Q: The target is a bacterial CENP-V/GFA domain-containing protein.

Its sequence is: MTAPYTGRCQCGQVRYEIRAEPLTVYACHCRECQRQSASAFGMSMPVPRAAVILLQGTPKQWSRTSDSGREVVCFFCGECGTRLFHNPTRNPQITNIKPGTLDDTRELRAVGNLWIRSAQPWIHCSEETLNYQGQPTPEEYSQLLDKFSLQMPVREE

The starting minibinder is: NEKTVPNTEEAKLKLRDILDRMKKRLGRLIRENEEAQRLVAEARRYMKERRLYRARKTWYKLVELFIPN

Computed backbone of the complex, before any changes:
């Protein structure tokens, strides 16, 4: 995968571009991620917030506060409901892209699975991915960054 | 604490390599964040002083600025 990346909601009214490489890509199997994705798990692709450019449209916002008190601003298309990205307020330089909304997902690959203790029982997590029972520690997050960087082609500058 | 982390030249070189790779990838984020800059400088100081446990903990604080926990 190489920048830039483009994505959109289902109806196409909201379109974005990402002008930087992702920090990592992971799946989260916690119950909240199952709900917000309406799926077995949610995926996240953290990128620099300044690298996310709205090309068309304006998504609606919805804010939630986690049980730990962390606020996340969630962005979605007001017409079709597609969840596009989240902005955690604790990490103001980061946007978590919902990578299923990318225009090209052929090379999209999660390097880790979070909260597998609440994963749906039929899901198999490969031994080649980083698999965590709950929320990763800072050391474990560092492993997600490192593993993703080893899979990314080094971009010549 | 500091006694539980190897304090060898090999361990120092490995930690330096990790830090250098992540600085390259996080460079823009670090340049635009005063706390991140302070943490990088602190981690480097601890590595020069051969306090590798402290350097590693400082590195993890830097990671937390950009990946939620």
């Amino acid at each position: 995968m190489t920048a830039p990346y483009t994505g959109r909601c289902q109806c196409g009214q909201v379109r974005y571009e990402i002008r930087a490489e992702p920090l990592t890509v992971y799946a989260c199997h916690c119950r909240e991620c199952q709900r917000q994705s309406a799926s077995a798990f949610g995926m996240s692709m953290p990128v620099p917030r300044a690298a996310v450019i709205l090309l068309q449209g304006t998504p609606k916002q919805w804010s939630r506060t986690s049980d730990s008190g962390r606020e996340v601003v969630c962005f979605f298309c007001g017409e079709c409901g597609t969840r596009l990205f989240h902005n955690p307020t604790r990490n103001p330089q980061i946007t978590n892209i919902k990578p299923g909304t990318l225009d090209d997902t052929r090379e999209l690959r999660a390097v880790g699975n979070l909260w597998i203790r609440s994963a749906q029982p039929w899901i198999h997590c490969s031994e080649e991915t980083l698999n965590y029972q709950g929320q990763p520690t800072p050391e474990e997050y560092s492993q997600l960054l490192d593993k993703f960087s080893l899979q990314m082609p080094v971009r010549e500058e | 604490n500091e006694k539980t982390v190897p304090n060898t030249e090999e361990a120092k070189l490995k930690l330096r390599d990790i830090l250098d790779r992540m600085k390259k990838r996080l460079g823009r984020l670090i340049r635009e964040n005063e706390e991140a800059q302070r943490l990088v400088a602190e981690a480097r100081r601890y590595m020069k002083e051969r306090r590798l446990y402290r350097a590693r903990k400082t590195w993890y604080k830097l990671v937390e600025l950009f990946i939620p926990n």

All structures and binding effects discussed here are computed rather than measured.

The first candidate changes R to Q at position 25, in the binder's first helix. What happens?

A: R25 hydrogen-bonds to the backbone of target P22, L23 and L145 and rests against S149. The mutation is predicted to be harmful, so the starting design stays the parent sequence. The candidate cannot be placed reliably on the target; glutamine probably lacks the reach to replace arginine's bonds.

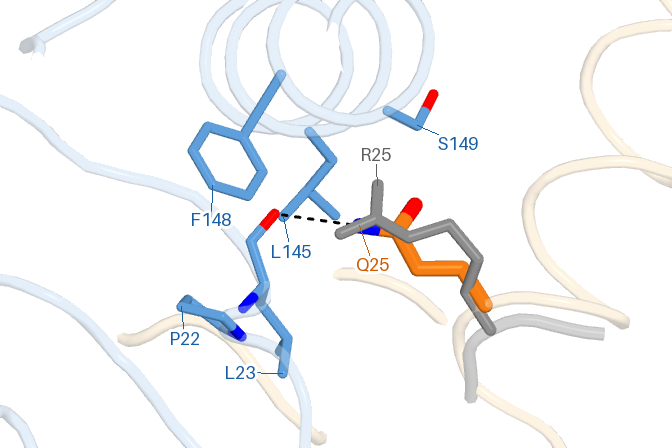
R to Q at position 25 near target P22, L23 and L145, with the old side chain gray, the new one orange and target residues blue. Only one of the repeated predictions is pictured each time, with dashes for its possible hydrogen bonds; some don't hold up in repeat predictions, and the text doesn't count them.

Q: What about F to Q at position 66, in the fourth helix, with N to M at position 69, in the tail?

A: F66 lies against target Q93 and I94, and N69 makes a backbone hydrogen bond to target R70. Predicted affinity falls sharply, and no dependable binding arrangement emerges. Losing the aromatic ring may matter, but the two effects cannot be separated.

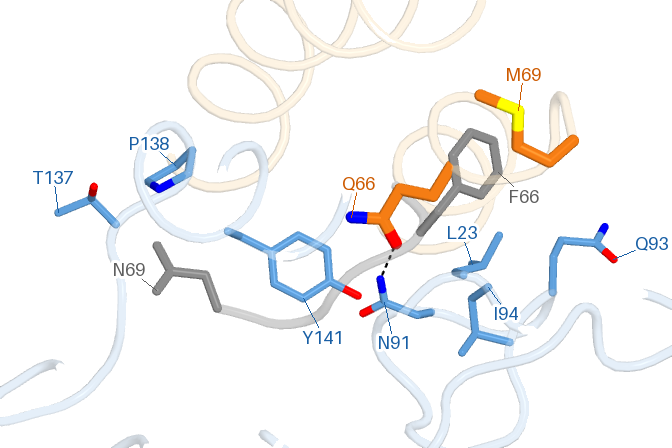
F to Q at position 66 and N to M at position 69, with target Q93, I94 and Y141.

Q: And Y to N at position 60 with L to T at position 65, both in the fourth helix?

A: Y60 covers target P138, E139 and S142, while L65 has a backbone hydrogen bond to target N91. This candidate is expected to be a much weaker binder. Its placement is uncertain. Asparagine offers less surface than tyrosine, and both replacements suit helices poorly, so either could contribute.

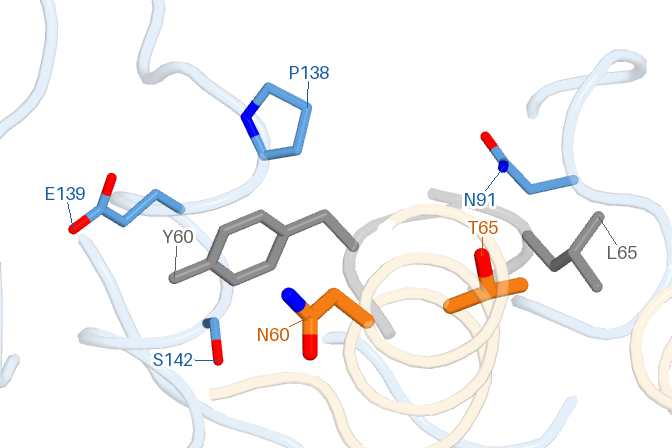
Y to N at position 60 and L to T at position 65, overlaid on the parent's pose, with target N91, P138, E139 and S142.

Q: How does I to M at position 67, just past that helix, fare?

A: I67 touches target P46, Y141 and L145. Predicted affinity rises greatly, and this becomes the parent sequence. M67 settles against target P138 and Y141, perhaps because a flexible, unbranched chain fits more easily. Binder L29 also reaches target I94, and binder R25 trades its hydrogen bond to the target backbone at L23 for one at M152.

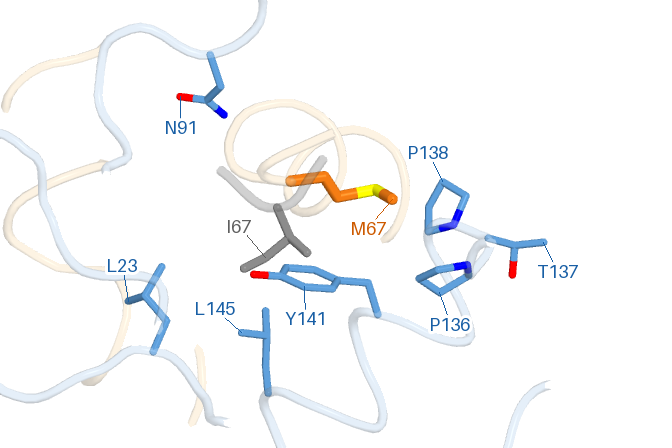
I to M at position 67, with target P138, Y141 and L145.

Q: Suppose L to S at position 65 comes with M to Y at position 67?

A: L65 has its backbone bond to target N91, and M67 meets target P138 and Y141. The pair is predicted to impair binding severely. There is no trustworthy complex to inspect, though serine may loosen the helix and tyrosine may be too bulky.

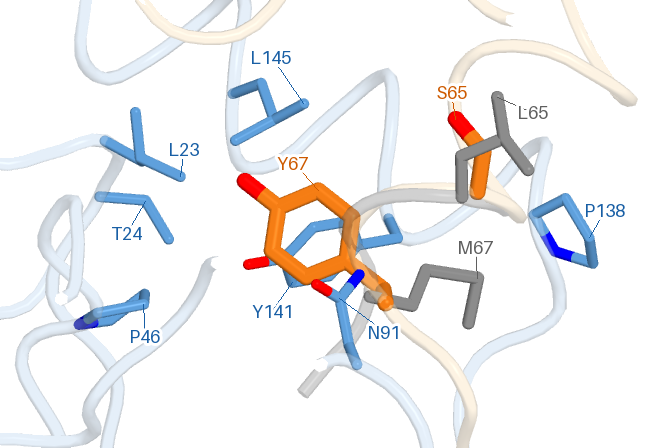
L to S at position 65 and M to Y at position 67, overlaid on the parent's pose, with target N91, P138 and Y141.

Q: What of V to A at position 63, in the fourth helix, with N to D at position 69?

A: V63 contacts target Y141, S142 and L145, and N69 now leans on target Q135. Together the mutations are predicted to be helpful, and both enter the parent sequence. A63 touches target S142, while D69 hydrogen-bonds to target S66 and S68 and makes a backbone bond to Q135. Binder Y60 and F66 gain hydrogen bonds to target E139 and Y141, respectively. Alanine may let the helix seat better, but this candidate alone cannot assign credit.

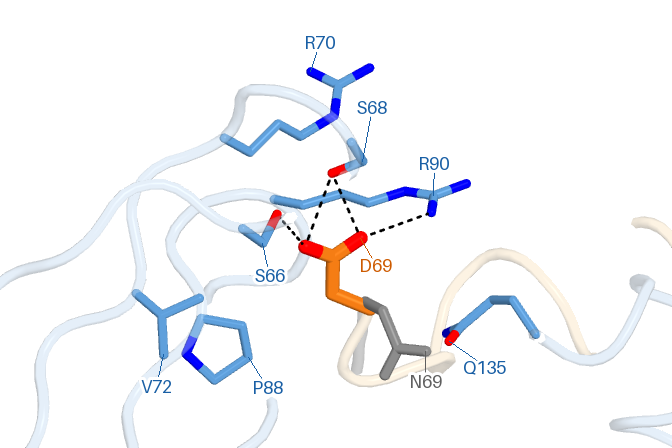
N to D at position 69, with target S66, S68 and Q135.

Q: What does L to H at position 65 do?

A: L65 only grazes target N91 in this parent. The mutation is predicted to be very harmful. Histidine makes similarly faint contact, and binder D69 loses its bonds to target S66 and S68. The contacts do not clearly explain so large an effect; leucine may support the binder's own structure.

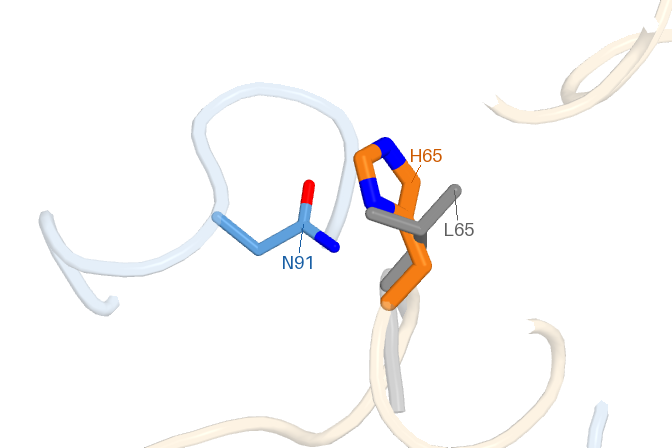
L to H at position 65, with target N91.

Q: How about M to V at position 22, in the first helix, plus D to N at position 69?

A: M22 rests on target L145, and D69 bonds to target S66, S68 and Q135. Predicted affinity is about unchanged, so the parent sequence stays. V22 touches target L145 and D146, and N69 makes a backbone hydrogen bond to target R90. The mutations could each be neutral, or could offset one another.

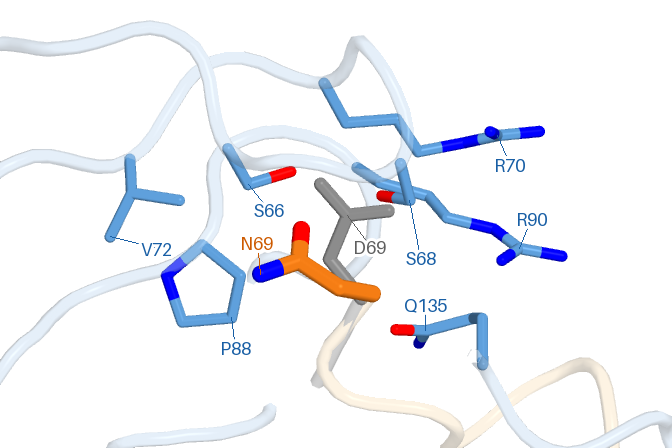
D to N at position 69, with target S66, S68, R90 and Q135.

Q: And D to N at position 69 alone?

A: D69 starts with those same bonds. The mutation is predicted to be harmless but brings no gain, and D69 stays. N69 merely brushes target R70, V72, P88, R90 and Q135, so the aspartate's bonds appear dispensable. That points to A63 as the source of the earlier gain, and argues against those bonds explaining the H65 result.

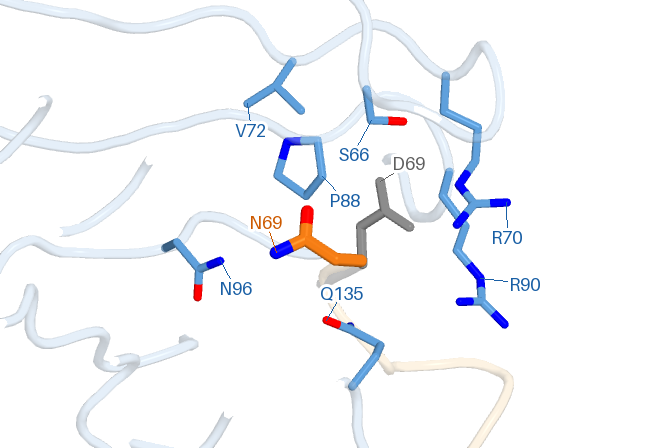
D to N at position 69, with target R70, V72, P88, R90 and Q135.

Q: What follows from L to T at position 29, in the second helix, with M to Y at position 67?

A: L29 nestles among target L23, P48, Q93 and I94, with a backbone bond to Q93. M67 contacts target P136, P138 and Y141, with a backbone bond to N91. A far weaker binder is expected, and its position on the target is unresolved. Threonine may cover the largely nonpolar patch poorly. Both candidates with Y67 fare badly, though neither isolates it.

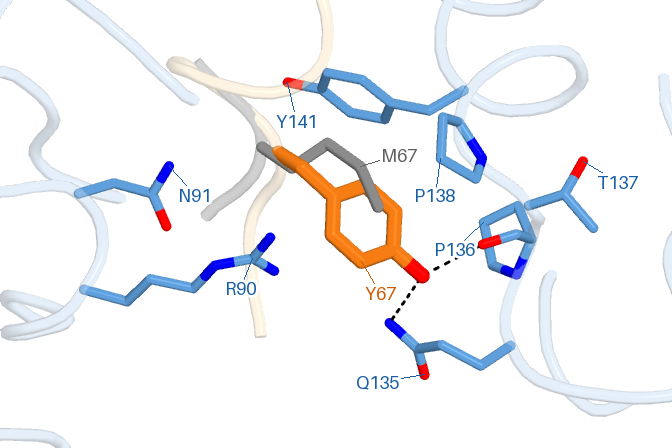
M to Y at position 67, with target N91, P136, P138 and Y141.

Q: What about E to L at position 64, in the fourth helix?

A: E64 sits against target P138. Predicted affinity falls. Leucine keeps that contact and adds target R90, and binder K24 reaches target V154, so lost contacts are not the explanation. Possibly an acidic side chain suits the neighborhood of the positively charged R90 better.

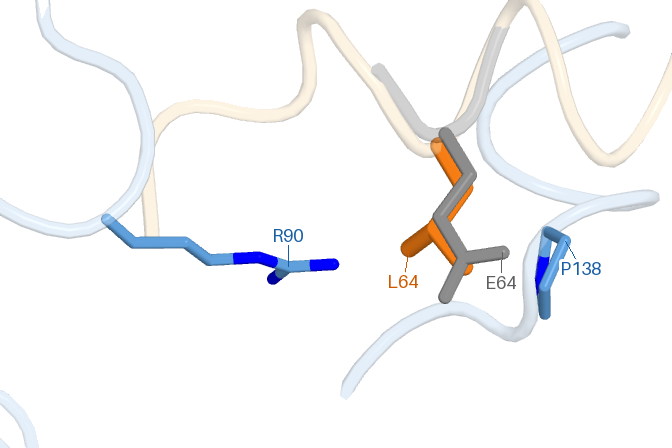
E to L at position 64, with target R90 and P138.

Q: How does M to V at position 22 do by itself?

A: M22 touches target L145. The mutation is predicted to leave binding much as it is, and is not kept. Valine contacts target L145 and D146, suggesting that a shorter nonpolar side chain serves equally well.

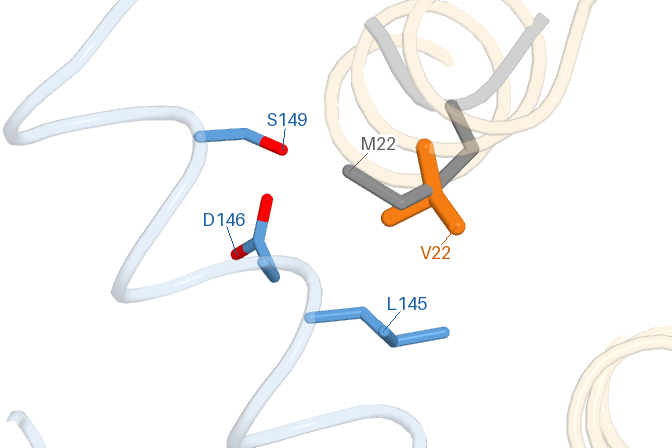
M to V at position 22, with target L145, D146 and S149.

Q: And M to V at position 22 together with W to K at position 59, in the fourth helix?

A: M22 meets target L145, while W59 lies against target S142 and hydrogen-bonds to it. This candidate is expected to be a stronger binder and becomes the parent sequence. V22 again touches target L145 and D146. K59 keeps the bond to S142 and forms a salt bridge with target D146, as binder R21 loses its own. Binder I18 and K24 gain contacts with target L150 and V154, respectively. Since V22 alone is neutral, lysine probably supplies the gain, at least alongside valine.

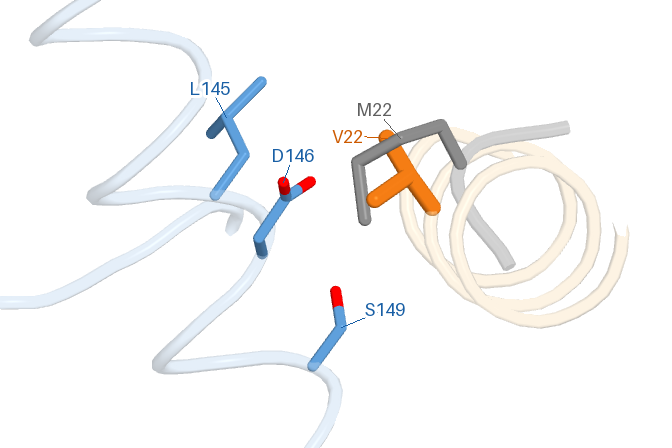
M to V at position 22, near target L145 and D146.

Q: What happens with A to T at position 63?

A: A63 faces target Y141 and S142. The mutation is predicted to impair binding greatly. T63 touches target S142 and L145, while binder V22 loses target L145 and D146, and binder I18 loses target L150. A larger, branched side chain may push the first helix away, consistent with alanine's apparent advantage over valine.

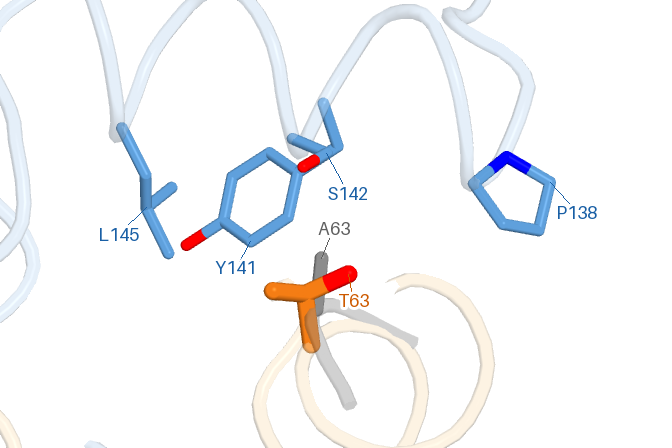
A to T at position 63, with target Y141, S142 and L145.

Q: And A to M at position 63 with E to R at position 64?

A: A63 contacts target Y141 and S142, and E64 contacts target P138. Predicted affinity falls steeply, leaving no reliable picture of the complex. Crowding by methionine and repulsion between arginine and target R90 are both plausible.

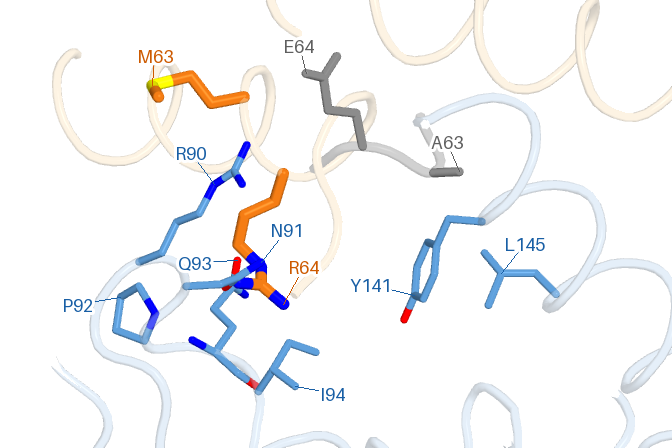
A to M at position 63 and E to R at position 64, with target R90, Y141 and L145.

Q: What of V to E at position 22 with R to V at position 25?

A: V22 touches target L145 and D146. R25 hydrogen-bonds to target S149 and the backbone of P22 and M152, and also lies along L23, F148 and V154. The combination is predicted to be very harmful. E22 puts a negative charge beside target D146, and V25 retains only target L23. Repulsion and lost hydrogen bonds may both contribute.

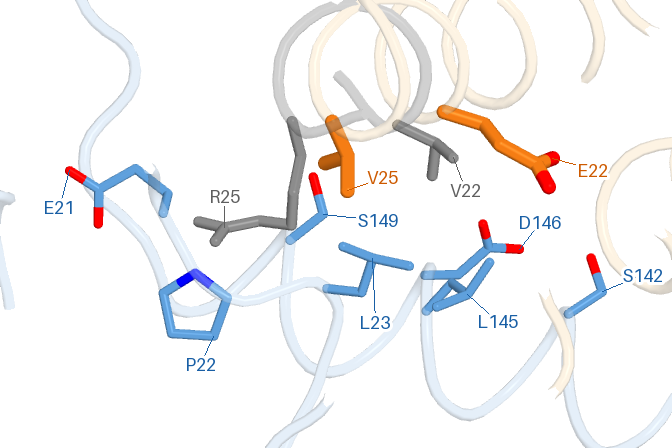
V to E at position 22 and R to V at position 25, with target P22, L23, D146 and S149.

Q: How does K to L at position 59 turn out?

A: K59 hydrogen-bonds to target S142 and pairs with D146. This candidate is expected to be a much weaker binder. The binder shifts, with L59 against target P138, and binder I18 and R21 lose target L150. R21 takes over the bonds to S142 and D146, which leucine's side chain cannot make, but apparently this does not compensate.

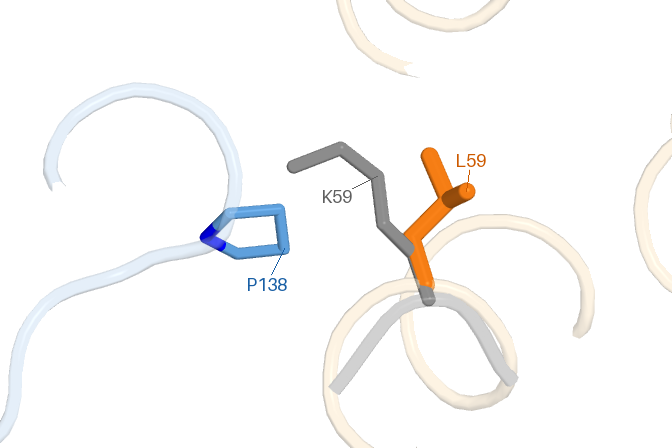
K to L at position 59, with the parent overlaid on the new pose and target P138 shown.

Q: Which design is best overall?

A: The one combining M to V at position 22, W to K at position 59, V to A at position 63, I to M at position 67 and N to D at position 69. It is predicted to bind far more strongly than the start, with a confidently modelled interface.

Its sequence is: NEKTVPNTEEAKLKLRDILDRVKKRLGRLIRENEEAQRLVAEARRYMKERRLYRARKTKYKLAELFMPD

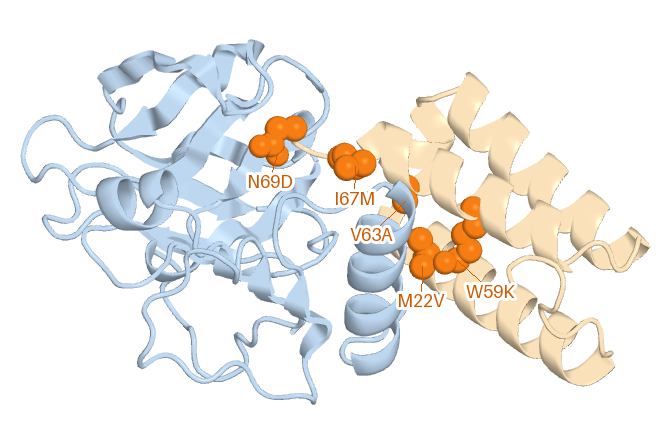
The whole final complex, with the target pale blue, the binder pale orange and side chains that differ from the start as orange spheres.

Q: What does this target want from a binder?

A: The predictions favor arginine at binder position 25 to reach the target's backbone, flexible methionine at 67 against target P138 and Y141, small alanine at 63, and lysine at 59 to engage target S142 and D146. They also favor glutamate at 64 and leucine at 65, for less clear reasons. Binder L29, Y60 and F66 provide nonpolar and aromatic contacts that seem worth keeping, though each is changed only alongside another mutation. Position 22 accepts methionine or valine, and 69 accepts aspartate or asparagine.

The predictions disfavor a shorter side chain at 25, extra bulk at 63, leucine at 59 or 64, and histidine at 65. Paired mutations also caution against tyrosine at 67 and a negative charge at 22, beside target D146.